Interviewer: The target is Trafficking protein particle complex subunit 2.

Target sequence: MNSFFVMVGSDDTLLFENQVINNGKAASLASVGLSSGMDKADQKDVLTHFVLFSALDVVDEEMWRTQNMFLRKVDKFEEWEVSAFVTAGNIRFLILHDARNDDGIRTFFTRVYDLYMKMALNPFYKLNSPITSPSFAAKVRALADEHL

Starting binder: RPKALSKIFLELVLKMFKMAVKAKASGDDEALKMIAKVFKHSSKKINKKLDRYLEELEKEKKKKDSEDIDELDELIDIVKEAKKIIKKIKKILN

Modelled complex:
């Protein structure tokens, strides 16, 4: 499963961004015939980020319609779906993914939320500041490897 | 507080514009079709978010005790430029 994961603060600050790739190959936005000499990885990155960040508008509208923190399939484009998790403090987790895995994604979000809460209790962490800890990034990657 | 996503949106639309210009100049119709497909899917949502940012930034600028007016003006300019580039992409893809 290929995925792009982001955490967006309550003030729309980008807190964390990570590309999570499993060993599975997927037909992706980058597989479209962009053969004109443009770097295919750069084109995929632009197109996938365009889809992912556009879904924030849908997440912000949908979060008022439900008490569920997990918002499944808030957007779909080609083989890609966007799912979200909205905390009580309005921290938004978004994942763009190319394989159906609602249970794994739900568990991943829940475990990342536990990790975030532990990190946010640190008195030196300022709310809505970017998360730059290599330990946090490594733990997020391990959770993705386990559940996605 | 600065809207960091405004800078991300500007960067993304600039990159998409460059991709569209290059694809059109090289006659890469498949690239143009995919760019158009993504743009058609996502551009209204991004434009709507940018409109919300402008509204919030203008309100913040009008506050009597508003601080960082130069930063607010910079963010407003970023959002306006991003919206301008969205219009340019639309023209290229027509």

Designer: Every structure and binding outcome here is a computational prediction, not a measurement.

Interviewer: What do Lys3Tyr, His41Lys and Arg52Tyr do to the binder?

Designer: Predicted affinity is lower. Lys41 still reaches the target's Asp75 and Phe77, but Tyr3 has no steady contact, and Tyr52 gives up salt bridges to the target's Asp57 and Glu61. Losing that charge pairing may contribute.

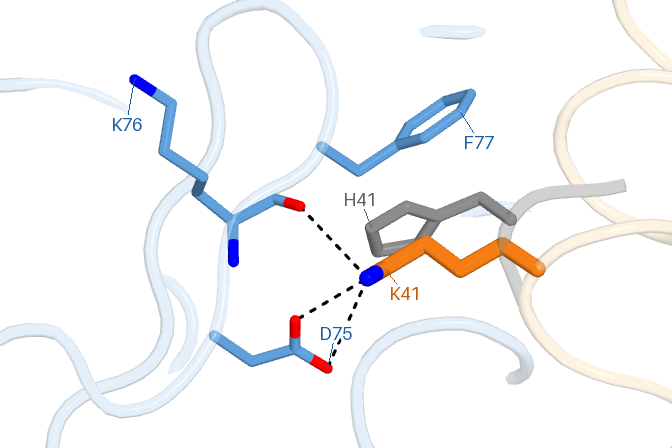
His41Lys beside the target's Asp75, Lys76 and Phe77, with the old side chain gray, the new one orange and target residues blue. These views use one predicted model apiece and draw its polar contacts as dashes; a bond that most other predictions lack is treated as absent in the text.

Interviewer: And Phe9His with Ser43Asn?

Designer: The modelled interaction gets weaker. Phe9, in the binder's first helix, rests against the target's Phe53, and the more polar histidine loses that contact. Position 43 only grazes the target either way, so the lost aromatic packing is the likelier cause.

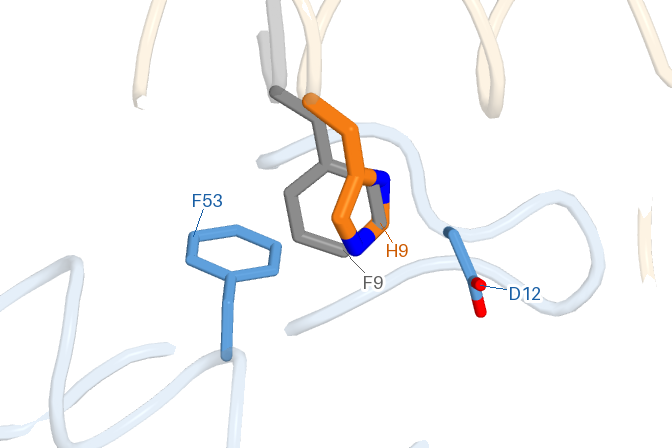
Phe9His with the target's Asp12 and Phe53.

Interviewer: How about Lys15Arg and Ile46Leu?

Designer: Predicted binding is reduced. Arg15 still lies against the target's Val46, and Leu46 against its Phe50 and Ser54, so the contacts don't explain the drop.

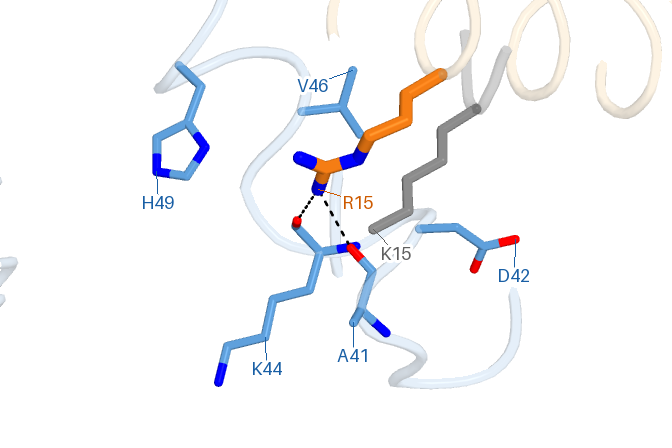
Lys15Arg near the target's Val46 and His49.

Interviewer: What about Lys37Ile and His41Ile, in the second helix?

Designer: Predicted affinity is far lower, and no reliable bound arrangement emerges. In the reference, still the starting binder, both residues touch the target's Phe77, while Lys37 pairs with its Glu78 and His41 hydrogen-bonds to its Asp75. Isoleucine can make neither polar interaction, a plausible cause.

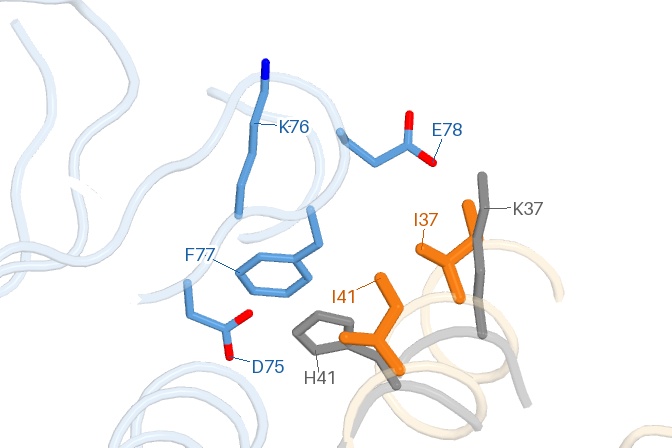
His41Ile and Lys37Ile with the target's Asp75, Phe77 and Glu78.

Interviewer: What happens with Leu12Phe and Ser42Pro?

Designer: The pair is predicted to destabilize the complex severely, leaving the binder's placement uncertain. Leu12 normally nestles against the target's His49, Phe50 and Phe53, and Ser42 hydrogen-bonds to its Ser54. Phenylalanine could crowd the first site, and proline could distort the helix at the second.

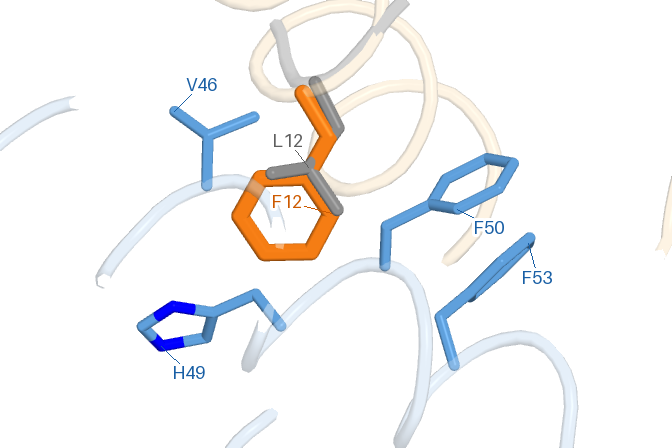
Leu12Phe among the target's His49, Phe50 and Phe53.

Interviewer: And Arg1Tyr with Lys48Met?

Designer: Predicted binding is reduced. Position 1 just brushes the target's Asp11 either way. Uncharged Met48 loses lysine's salt bridges to the target's Asp57 and Glu61, suggesting that this acidic patch prefers a positive partner.

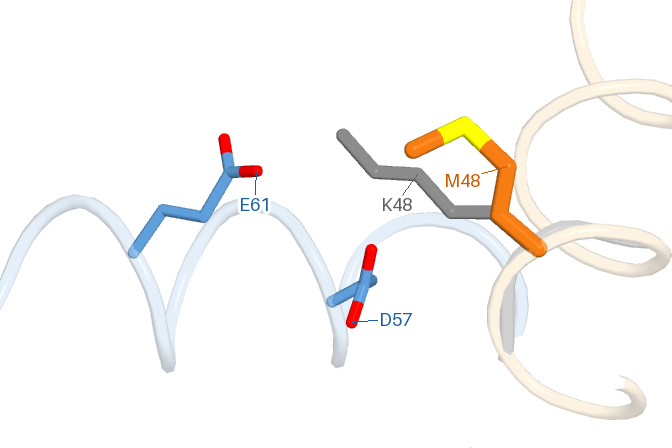
Lys48Met facing the target's Asp57 and Glu61.

Interviewer: What comes of Lys22Glu, Met34Phe and Lys49His?

Designer: Predicted binding is essentially unchanged, so the reference stays. Phe34 extends beyond the target's Phe77 to its Leu47, Glu78 and Trp80. However, His49 trades salt bridges to the target's Asp12 and Asp60 for a hydrogen bond to Asp12, Glu22 has no steady contact, and the binder's Arg52 loses its bridges. Gains and losses may cancel.

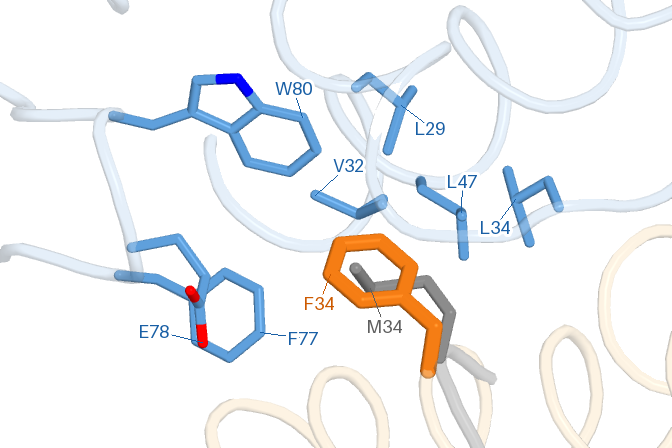
Met34Phe with the target's Leu47, Phe77, Glu78 and Trp80.

Interviewer: Suppose Lys22Glu comes with Met16Val and Arg52Lys?

Designer: Predicted affinity is about the same. Glu22 again sheds only glancing contacts, the smaller Val16 still meets the target's Phe50, and Lys52 keeps the bridge to its Asp57, though not Glu61. These seem tolerated, but none is kept.

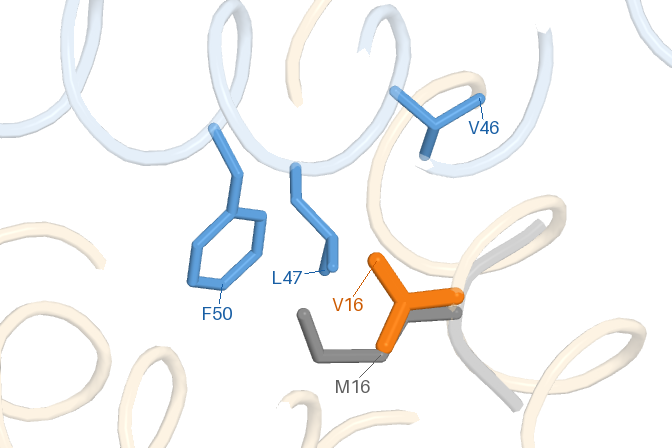
Met16Val beside the target's Val46, Leu47 and Phe50.

Interviewer: And Met16Trp with Lys48His?

Designer: The modelled interaction gets much weaker. Trp16 adds the target's Val46 and Leu47 to its Phe50 contact, but the binder's Val13 comes off Phe50, perhaps displaced by the bulk. His48 also replaces lysine's salt bridges with a hydrogen bond to the target's Asp57.

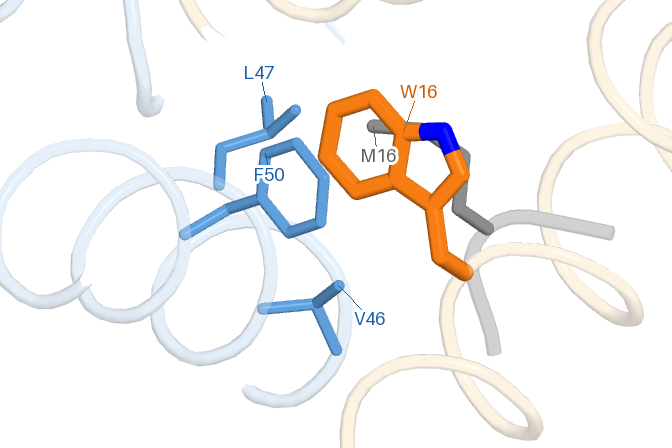
Met16Trp against the target's Val46, Leu47 and Phe50.

Interviewer: How do Lys3His, Glu30Gln and His41Val fare?

Designer: Predicted binding is sharply reduced. His3 and Gln30 have no steady contacts, while Val41 retains the target's Phe77 but loses the hydrogen bond to its Asp75. Together with the isoleucine design, this suggests position 41 needs a polar group.

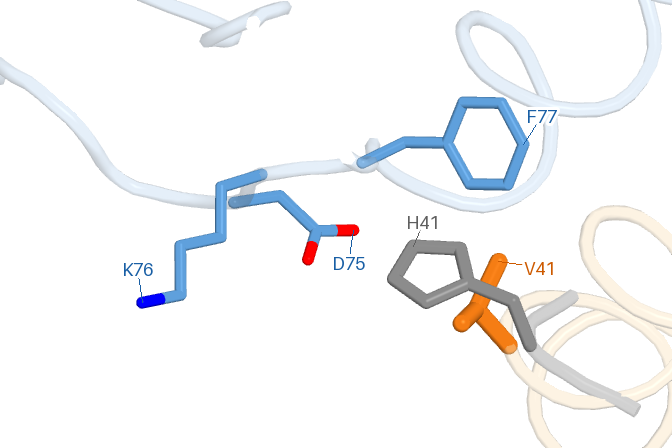
His41Val near the target's Asp75 and Phe77.

Interviewer: What about Phe9Val and Lys37Gln?

Designer: Predicted affinity is lower. Val9 appears too short to reach the target's Phe53. Gln37 stays on the target's Phe77 but cannot form lysine's salt bridge with Glu78. Either loss could matter.

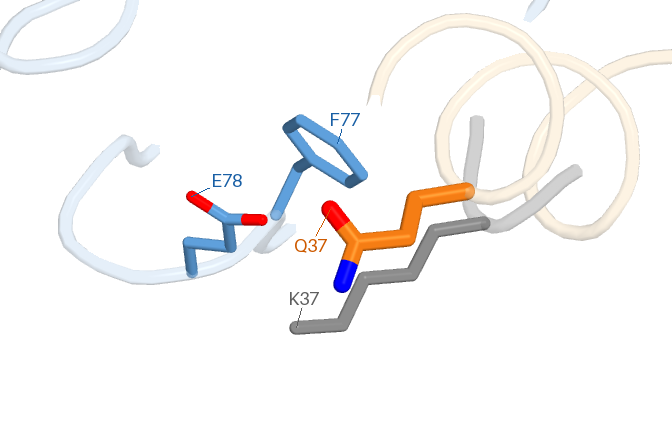
Lys37Gln with the target's Phe77 and Glu78.

Interviewer: And Lys3His with Asp28Glu?

Designer: This design is predicted to stabilize the complex, and it becomes the reference. Asp28, in the loop after the binder's first helix, has no steady contact. The longer glutamate reaches a target loop, lying against Leu34 and hydrogen-bonding to Ser35. His3 only skims the target's Asp11, as lysine does, so the added reach is the likelier explanation.

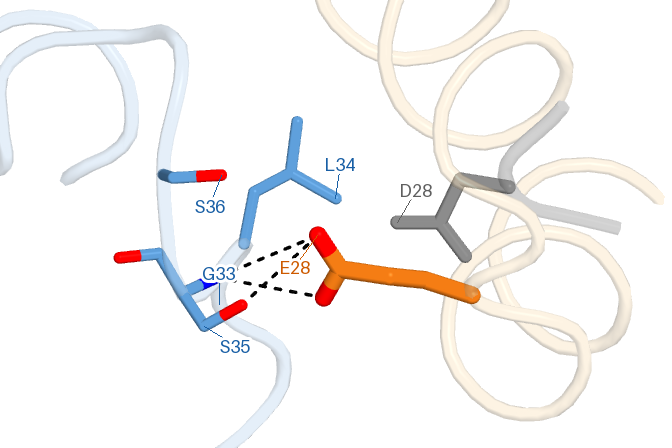
Asp28Glu beside the target's Leu34 and Ser35.

Interviewer: On that reference, what do Ser42Val and Lys45Gln do?

Designer: Predicted affinity is far lower. Val42 adds contact with the target's Val51 but has no hydroxyl to bond with its Ser54. Gln45 loses the salt bridge to the target's Asp75 and hardly engages anything. The extra hydrophobic contact apparently cannot replace these polar links.

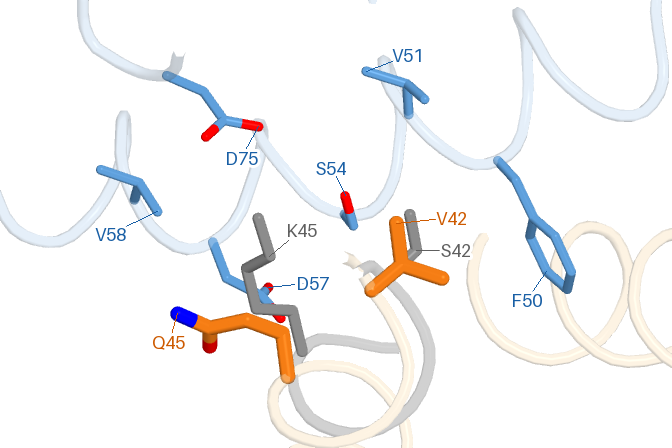
Ser42Val and Lys45Gln near the target's Val51, Ser54 and Asp75.

Interviewer: And Met16Phe, Val38Leu and Lys49Ala?

Designer: Predicted binding is greatly reduced. Phe16 gains the target's Val46 but, as with tryptophan, the binder's Val13 leaves Phe50. Leu38 loses the target's Val51, and Ala49 forfeits the bridges to its Asp12 and Asp60. Crowding and lost charge may both count.

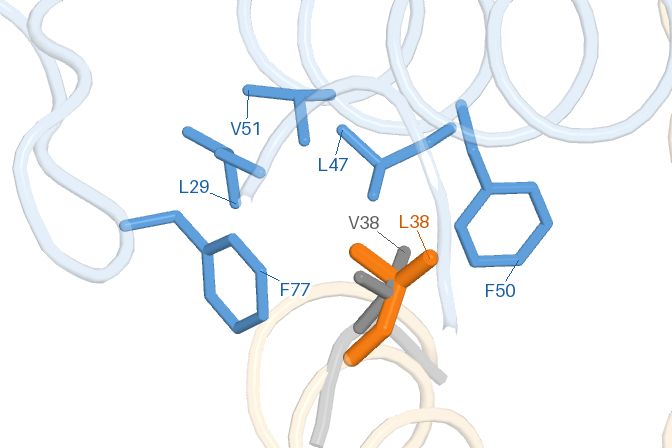
Val38Leu among the target's Leu47, Phe50, Val51 and Phe77.

Interviewer: What follows from Glu28Asp and Met34Glu?

Designer: The modelled interaction gets weaker. Asp28 still bonds to the target's Ser35 but no longer touches its Leu34. Glu34 loses methionine's packing on the target's Phe77 and brings a negative charge near its Glu78, where repulsion is likely.

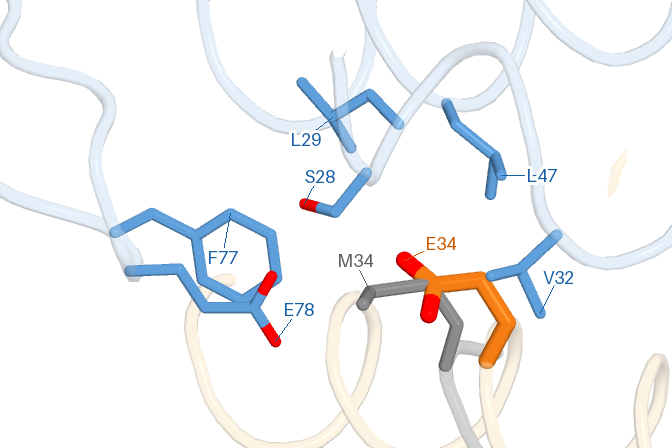
Met34Glu near the target's Val32, Phe77 and Glu78.

Interviewer: How about Ser42Tyr with Ile46Leu?

Designer: They are predicted to destabilize the complex considerably. Tyr42 reaches the target's Val51 and Asp75, but its hydrogen bond moves from Ser54 to Asp75, and Leu46 loses contact with Ser54. The ring may be too large here, although Leu46 also appears in an earlier weaker design.

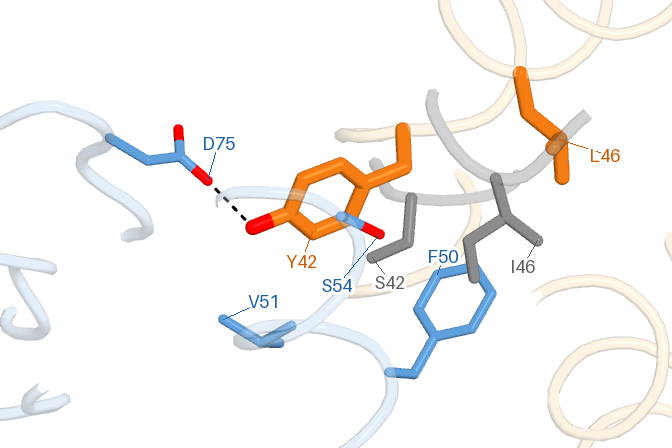
Ser42Tyr and Ile46Leu with the target's Phe50, Ser54 and Asp75.

Interviewer: And Ala4Ser, Met16Val and Lys45His?

Designer: Predicted binding is improved, and all three enter the reference. Ser4 swaps packing on the target's Asp12 and Thr13 for a hydrogen bond to its Leu14 backbone. Val16 keeps the target's Phe50, though the binder's Val13 loses it, so that loss need not be harmful. His45 gives up the bridge to the target's Asp75 but lies across Ser54, Asp57 and Val58, hydrogen-bonding to Asp57. The new hydrogen bonds may help, but no substitution is isolated.

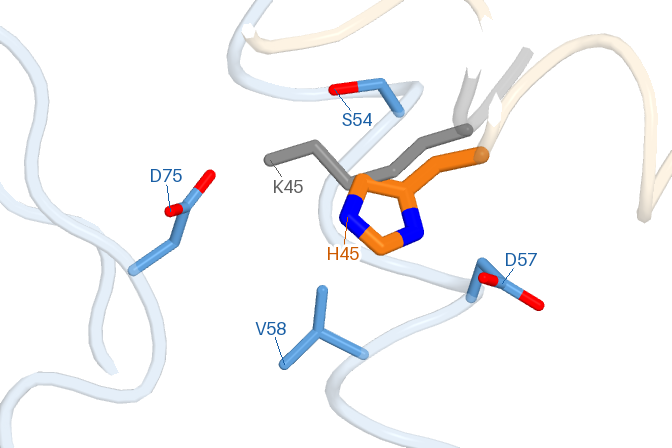
Lys45His with the target's Ser54, Asp57, Val58 and Asp75.

Interviewer: What do Ser26Thr, Lys49Gln and Glu56Lys add?

Designer: Predicted affinity holds about level, so none is kept. Thr26, like serine, makes no steady contact. Gln49 replaces its salt bridges with a hydrogen bond to the target's Asp60, while Lys56 picks up the pairing with its Asp12, possibly compensating.

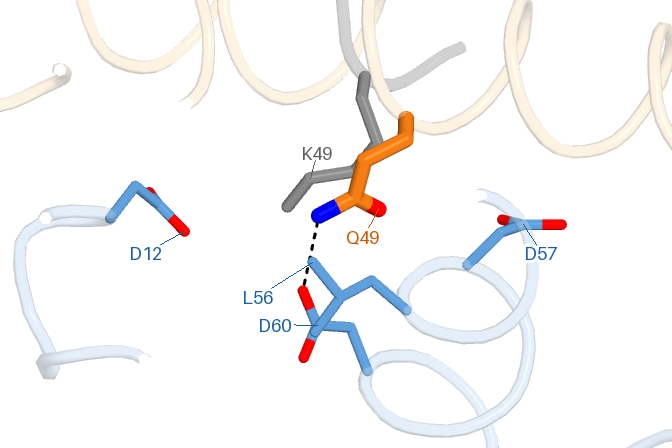
Lys49Gln near the target's Asp12, Asp57 and Asp60.

Interviewer: Which design is best overall?

Designer: The one carrying Lys3His, Ala4Ser, Met16Val, Asp28Glu and Lys45His. Its predicted affinity is far higher than the starting binder's, and its interface is confidently modelled.

Its sequence: RPHSLSKIFLELVLKVFKMAVKAKASGEDEALKMIAKVFKHSSKHINKKLDRYLEELEKEKKKKDSEDIDELDELIDIVKEAKKIIKKIKKILN

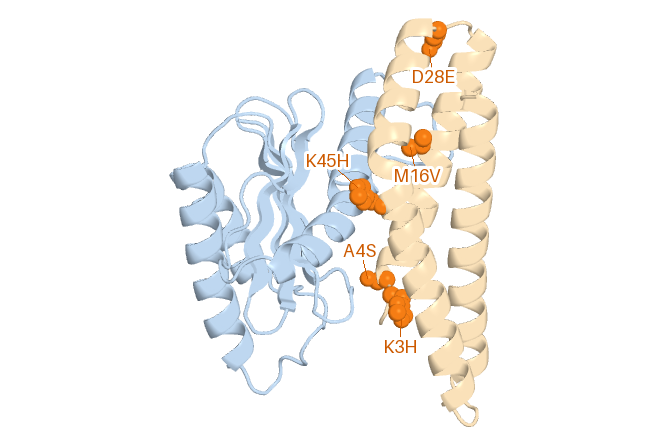
The final complex, with the target pale blue, the binder pale orange and side chains that differ from the start as orange spheres.

Interviewer: So what does this target want from a binder?

Designer: The predictions favor a close-fitting hydrophobic core over the target's Val46, Leu47, Phe50 and Phe53, supplied by the binder's Leu5, Ile8, Phe9, Leu12, Val16, Met19, Val38 and Ile46. Position 9 seems to need a large nonpolar ring, whereas 16 suits valine or methionine, and 42 a small serine that bonds to the target's Ser54.

Around that core, they favor polar partners for the target's acids: His41 for Asp75, His45 and Lys48 for Asp57, and Lys49 for Asp12 and Asp60, though 49 tolerates other polar residues in some combinations. The binder's Met34 and Lys37 cover the target's Phe77. Ser4 and Glu28 accompany predicted gains, although Glu28's loop contacts do not persist in the final model.

They disfavor aromatic bulk at binder positions 16 and 42, proline at 42, purely hydrophobic residues at 41, losing the positive charge at 48, and an acid at 34. Since these substitutions all come in combinations, each preference remains an inference.